Tuning an antibody to a basic patch on a bacterial domain

The surface covered by this antibody Fv is an exposed loop and the strands beside it, a patch rich in lysine and arginine. It belongs to a carboxypeptidase regulatory-like domain-containing protein from Oxalobacteraceae, and the sequence may represent just one domain. Nothing here has been assayed: the structures and all effects on binding are model predictions.

The target sequence is: MQIPVAGAAPSEVTSGQATYISGGVGSDEAAEMKSMASRYALEVVSVVKTEPREEYTADFRILIRDKTGKTVVDAVSEGPFFLANLPDGSYQVEAIQNDLRKLQRVLIKKGTHQRLVFVWPR

The starting antibody is: VH: EVQLVQSGAEVKEPGSSVKVSCKASGGSFSDHNYSWVRQAPGQGLEWMGVIYPSDGSANYAQKFQGRVTITADESTTTVYMELSSLRSDDTALYYCARGEGLFDDDGNILFALDPWGQGTLVTVSS VL: AIRMTQSPSSLSASVGDRVTITCRASQSIFDQLNWYQQKPGKAPKVLIYGASNLQSGVPSRFSGSGSGTDFTLTISRLQPEDFATYYCQQSLGPPWSFGGGTKVEIK

Structure prediction before any mutation:
């Protein structure tokens, strides 16, 4: 290995057939995650409702279940952006923050990009 | 249509093990999950665990962790449940059930246990 | 594990009555709640999936409602064939769990 850089960008994780990366804490990292989003089938964004508009929030747990009901992703997001590649199919995406739980459903198809936004109360 | 056919009733001694089979026919075996659920005489339904034939992984209720093993054989489309160290309170009717995707009016997929096997009575002599 | 509290544990009712059975989850399960009917000597069968969706072939007198933690199964006009035990089940993800059941008996 020729070298990881101290303070480097978030590393991609592989879990079975899923791969994912999370981050986006701070304006520079958020811009980087946004620029990478199109390379992933699924983009999950976490925000809190504030005045005058929603703000990014981090440290949510994400659970993704496949068509058989199996949990294929169980991770704590390291920032407001969670990007994942998954095999084609229907998925349930559960997000958990501060003991609140939210659920969305998504269809993943090769060549498409899906964006989910989880909005948390203040 | 999809059917789940279980092995026949068993009478077992305390401390022994039982292995119940559940043959699935008429479906895409590896595209589903399979649960084992038991029901003691006069009692409610008790979920024991699930198997995912696609990769052979399983998940068990804490009560049975260490005593139950659930496996799947893709070549025979058969799921097995083995319960060890049997006690008299393990006397029950043991069901297998398939995790089936069902559609709501909006086309979203939802999961339910459908169909169920006929049940296998396991009696542990006291 | 998500605990499911079902009430009542039993009830007596007459043909034609409206019957209501409730189920409470220890945490939000969204709409991921199923209702099963079990007649004596038979395997359970699904009546309602995803809180409110009626399974094919189930009479329209059965209905389900609720989301989050509180759910209700209603039989609008009880029929003789409806005397059975009813179970709720959370289907969000393993470990899965059932309510304790409600036995509906003829008065």
């Amino acid at each position: 290995m020729q070298i990881p850089v101290a303070g480097a960008a978030p590393s991609e994780v592989t879990s079975g057939q899923a791969t994912y990366i999370s981050g986006g804490v701070g304006s520079d990292e958020a811009a980087e995650m946004k620029s990478m989003a199109s390379r992933y089938a699924l983009e999950v964004v976490s925000v809190v409702k504030t005045e005058p508009r929603e703000e990014y929030t981090a440290d949510f747990r994400i659970l993704i279940r496949d068509k058989t009901g199996k949990t294929v992703v169980d991770a704590v997001s390291e920032g407001p952006f969670f990007l994942a590649n998954l095999p084609d199919g229907s998925y349930q995406v559960e997000a958990i923050q501060n003991d609140l739980r939210k659920l969305q459903r998504v269809l993943i198809k090769k060549g498409t990009h899906q964006r989910l936004v989880f909005v948390w109360p203040r | 249509e999809v059917q789940l056919v279980q092995s026949g009733a068993e009478v077992k001694e305390p401390g022994s093990s039982v292995k119940v089979s559940c043959k699935a026919s008429g479906g895409s075996f590896s595209d589903h999950n399979y649960s084992w659920v038991r029901q003691a005489p006069g009692q409610g339904l008790e979920w024991m665990g699930v198997i995912y034939p696609s990769d052979g992984s399983a998940n068990y209720a804490q009560k049975f962790q260490g005593r139950v093993t659930i496996t799947a054989d893709e070549s025979t489309t058969t799921v097995y449940m083995e319960l060890s160290s049997l006690r008299s309170d393990d006397t029950a009717l043991y069901y297998c059930a398939r995790g089936e995707g069902l559609f709501d009016d909006d086309g979203n997929i939802l999961f339910a246990l459908d169909p169920w096997g006929q049940g296998t009575l396991v009696t542990v002599s006291s | 594990a998500i605990r499911m509290t079902q009430s009542p544990s039993s009830l007596s009712a007459s043909v034609g009555d409206r019957v209501t059975i409730t189920c409470r989850a220890s945490q939000s399960i969204f709409d991921q709640l199923n209702w099963y009917q079990q007649k004596p000597g038979k395997a359970p069968k699904v009546l309602i999936y995803g809180a409110s969706n009626l399974q094919s072939g189930v009479p329209s007198r059965f209905s389900g409602s609720g989301s989050g933690t509180d759910f209700t199964l209603t039989i609008s006009r009880l029929q003789p064939e409806d005397f059975a035990t009813y179970y709720c089940q959370q289907s969000l993800g393993p470990p899965w769990s059932f309510g304790g059941g409600t036995k509906v008996e003829i008065k």

Heavy and light chain residues carry the prefixes H: and L:, target residues have no prefix, and numbering is sequential along each chain. Each design is compared with the baseline, the best antibody so far.

At the start, the heavy chain holds the target loop. H:D31 and H:D55 form salt bridges with K67 and K70, H:N33 hydrogen bonds to the T68 backbone, H:S57 hydrogen bonds to K70, and H:Y52 and H:F111 lie against the loop. On the strands, L:F30 rests on E94 and R101 to L103, L:D31 pairs with R105, L:Q32 hydrogen bonds to Q92, and the L:L92 backbone bonds to R65.

With L:P94D in CDR-L3, binding is predicted to improve. The proline only grazes G69, and the aspartate has no lasting contact, but the antibody repositions. L:D31 gains a salt bridge to R101, H:N108 reaches L103, and L:F30 trades E94 and K102 for I96, while H:Y52 leaves G69. The benefit seems indirect, perhaps because removing proline lets the loop settle differently. This design becomes the baseline.

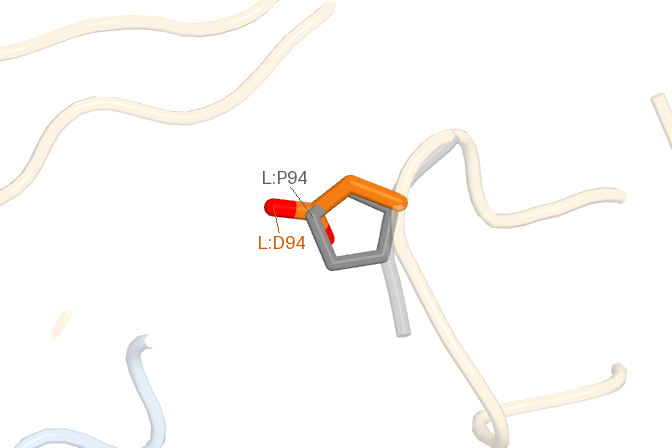
L:P94D, with the old binder laid onto the new pose and no target residue near enough to draw; close-ups show old side chains in gray, new ones in orange and target residues in blue. Only one of the repeated predictions is pictured each time, with dashes for its possible hydrogen bonds; the text goes by what most predictions agree on, which may be fewer bonds.

For H:I109L in CDR-H3, predicted affinity does not depart from the baseline. Both isomers hydrogen bond to Q92 through the backbone, a bond that needs no particular side chain. Isoleucine stays.

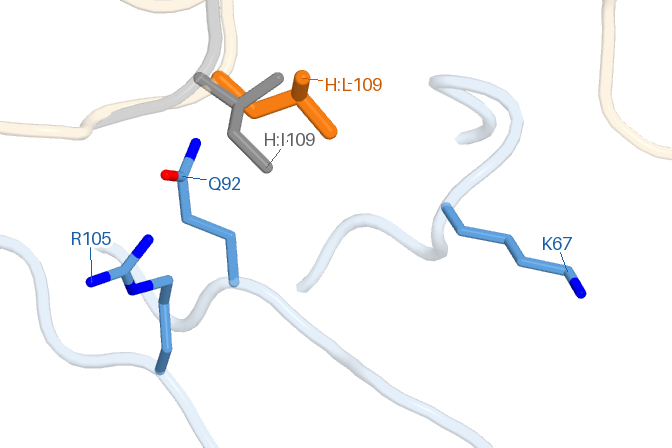
H:I109L with target K67, Q92 and R105.

The L:F30Y variant, in CDR-L1, is expected to bind about equally well. The ring still lies on I96 and R101, and the new hydroxyl allows a hydrogen bond to R61. An exposed hydrogen bond often does little more than replace one with water, which may be why the baseline stands.

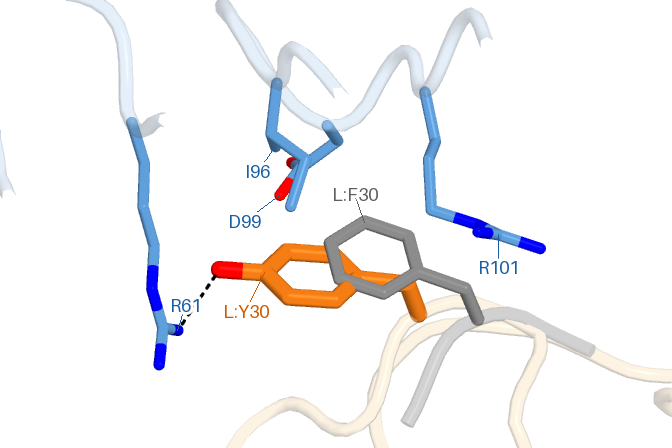
L:F30Y with target R61, I96, D99 and R101.

With H:S54I in CDR-H2, modelled recognition of the target is poorer. Serine hardly reaches T68, whereas isoleucine presses against it, so more contact is not automatically better. A branched, nonpolar group may sit awkwardly at this polar edge. The mutation is dropped.

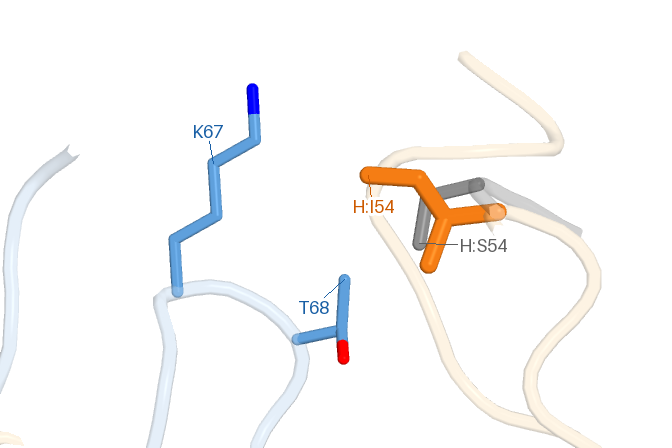
H:S54I with target K67 and T68.

The modelled complex bearing H:S30I + L:G93D, in CDR-H1 and CDR-L3, is likely no tighter or looser than the baseline. H:30 only brushes T68 with either residue. L:G93 skims R65, and its replacement lands near D74, another negative charge. Even a largely basic surface has acidic spots. Neither mutation is kept.

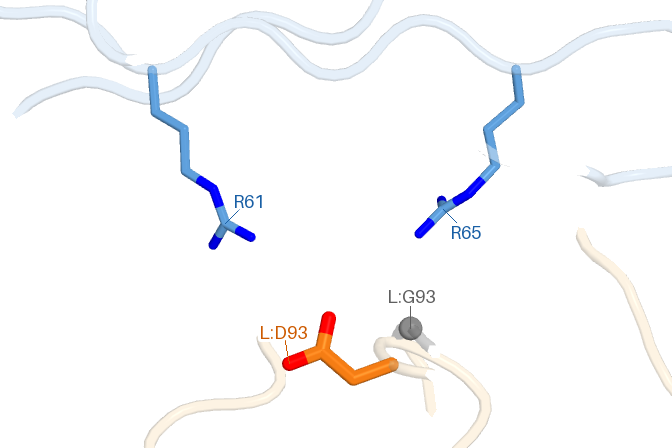
L:G93D with target R61 and R65.

There is reason to expect that H:D31G + H:Y52W, in CDR-H1 and CDR-H2, weakens binding. Glycine gives up the salt bridge to K67, while tryptophan lies on K70 as tyrosine does. The lost charge, a more flexible backbone or the larger ring could each be responsible, and this design cannot separate them. Both are discarded.

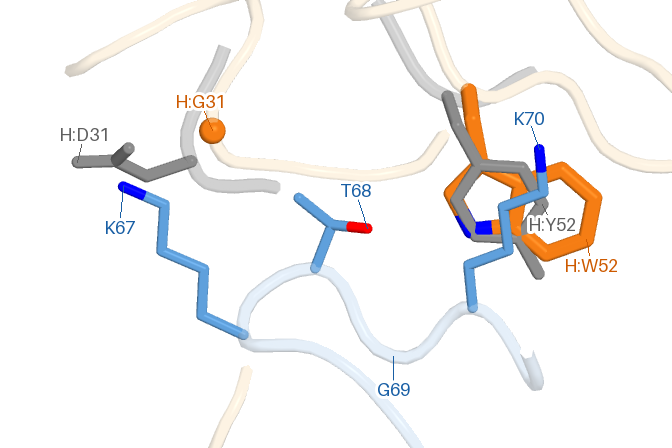
H:D31G + H:Y52W with target K67, T68, G69 and K70.

Introducing H:I109H is predicted to compromise binding. The backbone bond to Q92 survives, so the contacts do not explain the decline. Since leucine is tolerated, one inference is that this site prefers a hydrophobic side chain to a polar imidazole. The baseline is retained.

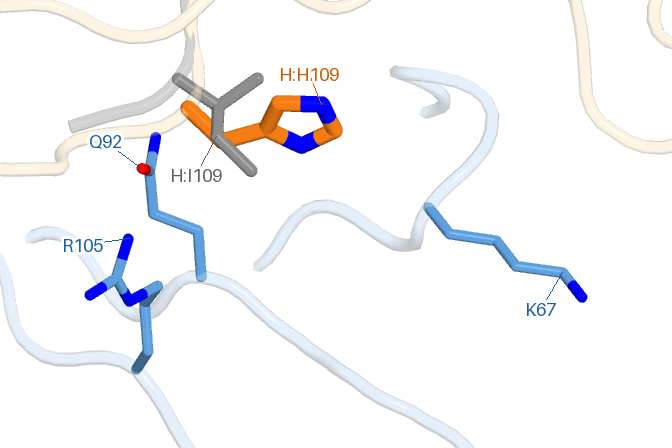
H:I109H with target K67, Q92 and R105.

Predicted affinity with H:D31T is level with the baseline. Threonine loses the K67 salt bridge and makes only glancing contact with K67 and T68. That bridge therefore seems dispensable, and its loss alone is unlikely to explain the decline with H:D31G + H:Y52W. Aspartate remains.

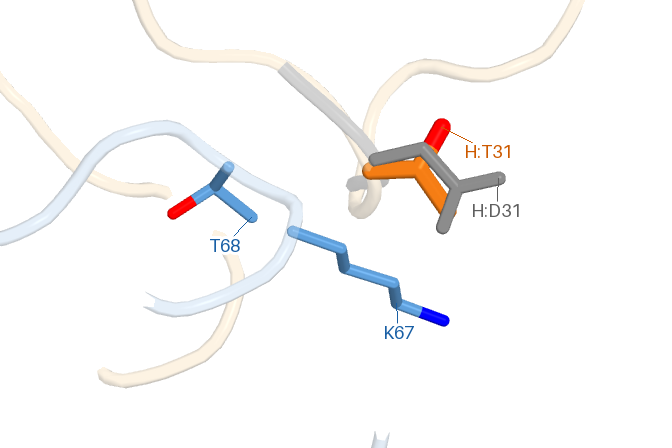
H:D31T with target K67 and T68.

The H:S54R variant is expected to bind about as well as the baseline. In place of serine's faint contact with T68, arginine brings a positive charge near K67. Its flexible chain may let that charge stay in solvent, an escape from crowding that the stiffer isoleucine lacks. Size alone evidently does not decide this position, and serine stays.

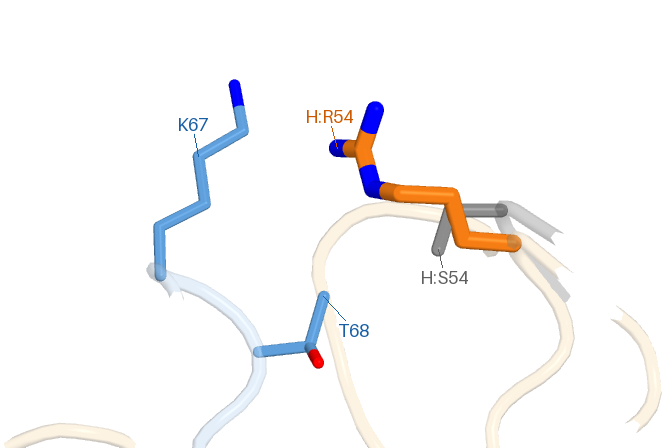
H:S54R with target K67 and T68.

With L:I29V in CDR-L1, computed recognition matches the baseline. Neither residue keeps contact with the target, and removing one carbon apparently leaves the neighboring L:F30 undisturbed. The mutation is not adopted.

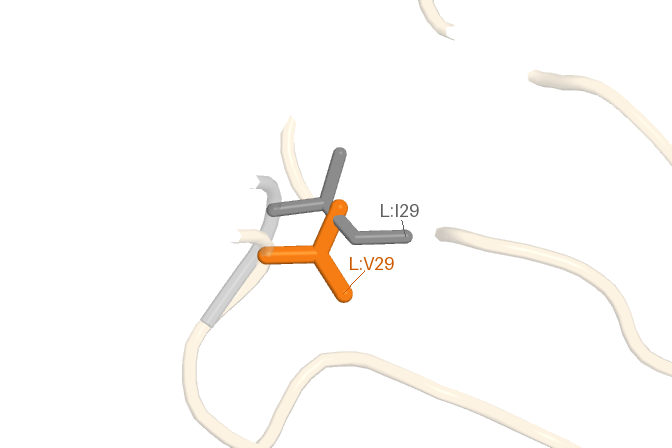
L:I29V, with no target residue near enough to draw.

The modelled complex bearing H:S30H is likely as stable as the baseline. Histidine, like serine, scarcely meets T68, so its ring has little to act on. The baseline is unchanged.

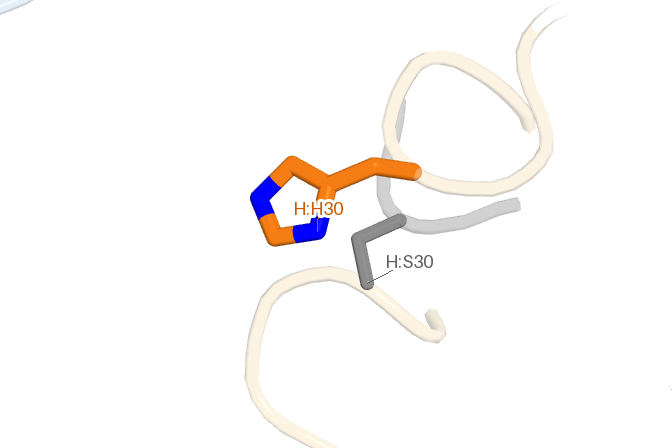
H:S30H, with no target residue near enough to draw.

We can expect H:S30D + H:F103Y, in CDR-H1 and CDR-H3, to make binding neither stronger nor weaker. H:30 remains at the fringe of T68, and either ring at H:103 only grazes R105. Hydrophobic, aromatic and acidic residues at H:30 have now all appeared in neutral designs, as befits a peripheral site. Neither mutation is carried forward.

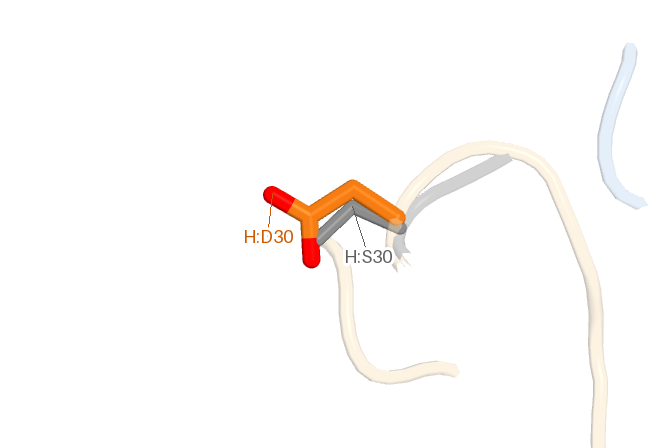
H:S30D, with no target residue near enough to draw.

Making H:Y52T + L:F30W is predicted to compromise binding severely. In the baseline, H:Y52 lies on K70 and L:F30 on I96 and R101. The variant cannot be placed on the target with confidence, so its contacts are unknown. Shrinking one ring and enlarging the other may disturb both ends of the interface, but neither mutation can be blamed alone. Both are rejected.

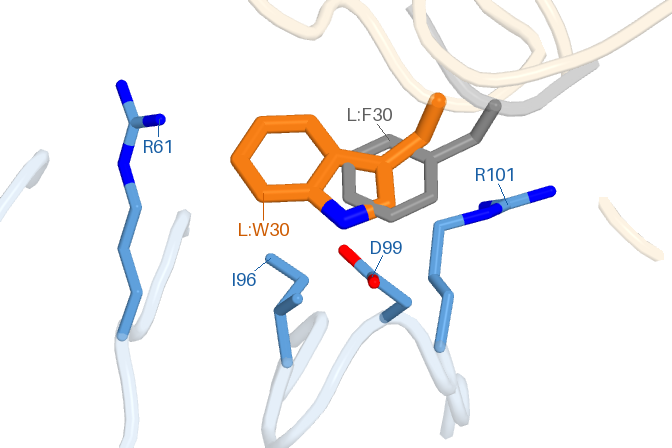
L:F30W with target R61, I96, D99 and R101.

For H:D55L + L:F30Y, in CDR-H2 and CDR-L1, predicted affinity declines. Leucine touches K70 but cannot pair with its charge, and the antibody shifts. L:Y30 now lies on E94, R101, K102 and L103, hydrogen bonding to E94 and the K102 backbone. L:D31 pairs with R105, and L:L92 and L:W96 settle on R65 and G69. Meanwhile the contacts of H:D31 with K67, H:N108 with L103 and H:I109 with Q92 disappear. Because L:F30Y alone is neutral, the lost K70 salt bridge is the likelier cause, though the mutations may interact. The baseline stands.

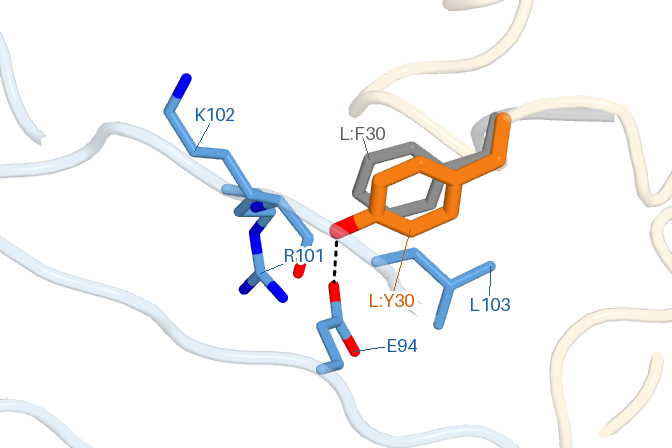
L:F30Y, with the old binder laid onto the new pose, and target E94, R101, K102 and L103.

The H:F103L + H:I109W variant, with both mutations in CDR-H3, is predicted to bind better. H:103 stays marginal to R105. Tryptophan keeps the backbone bond to Q92 and spreads across D66, K67, S90, Y91, Q92 and R105. A broad indole can cover the aliphatic parts of long polar side chains, offering more surface than leucine and more hydrophobicity than histidine. The contacts point to H:W109, although no design tests it alone. Both mutations enter the baseline.

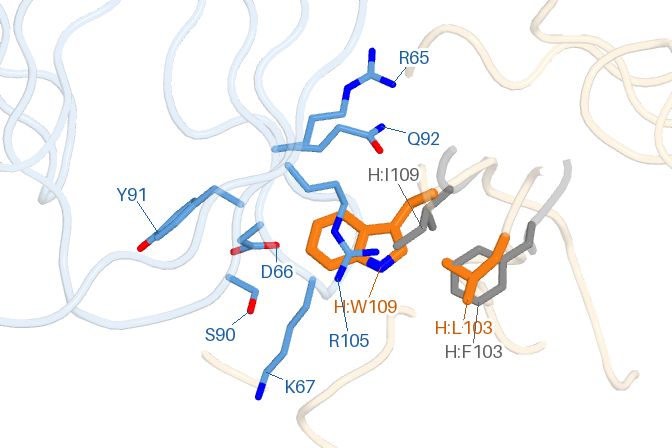
H:F103L + H:I109W with target R65, D66, K67, S90, Y91, Q92 and R105.

With L:Q32S in CDR-L1, modelled recognition improves on that baseline. Glutamine at this stage simply rests against R101, whereas serine hydrogen bonds to it, and L:F30 gains contact with L100. The shorter side chain may let the loop sit closer while offering arginine a well-placed oxygen. The mutation is kept.

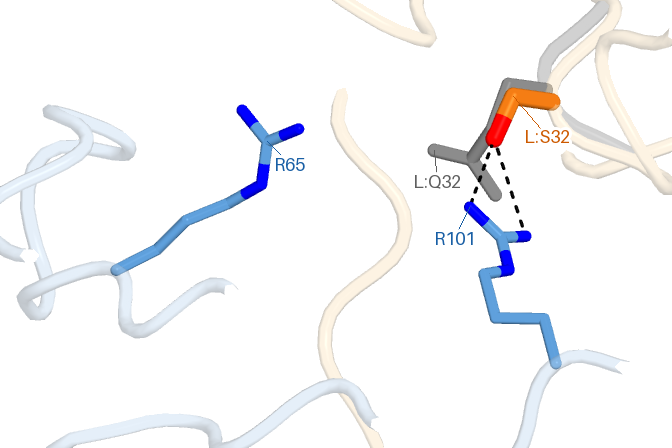
L:Q32S with target R65 and R101.

The best design overall thus carries H:F103L + H:I109W + L:P94D + L:Q32S. It is predicted to bind far better than the starting antibody, and its interface is modelled with confidence.

Its sequence is: VH: EVQLVQSGAEVKEPGSSVKVSCKASGGSFSDHNYSWVRQAPGQGLEWMGVIYPSDGSANYAQKFQGRVTITADESTTTVYMELSSLRSDDTALYYCARGEGLLDDDGNWLFALDPWGQGTLVTVSS VL: AIRMTQSPSSLSASVGDRVTITCRASQSIFDSLNWYQQKPGKAPKVLIYGASNLQSGVPSRFSGSGSGTDFTLTISRLQPEDFATYYCQQSLGDPWSFGGGTKVEIK

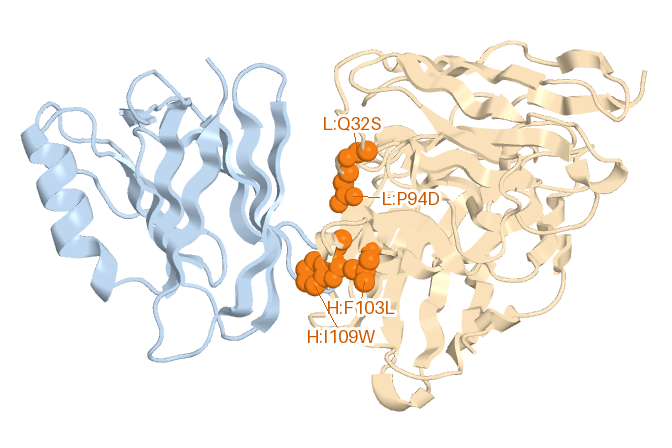
The whole final complex, with the target pale blue, the binder pale orange and side chains that differ from the start as orange spheres.

The predictions favor a binder that matches this target's lysines and arginines with both oxygen atoms and aromatic rings. On the loop, K70 is best served by an acid at H:55, the hydroxyl of H:S57 and a ring at H:52, with H:N33 and H:F111 holding T68 and G69. The acid facing K67 at H:31 appears optional. Between loop and strands, the preferred residue at H:109 is large, hydrophobic and aromatic, with its backbone bonded to Q92, while nearby H:N108 meets L103 and the H:G107 backbone bonds to R105. Around R101, the models favor phenylalanine or tyrosine at L:30, an acid at L:31 and a small hydroxyl side chain at L:32, in the pose obtained with aspartate at L:94.

They disfavor isoleucine at H:54 and histidine at H:109, and they suggest caution about removing the acid at H:55 or resizing the rings at H:52 and L:30, although those changes appear only in pairs. Peripheral sites such as H:30 and L:29 offer little predicted gain.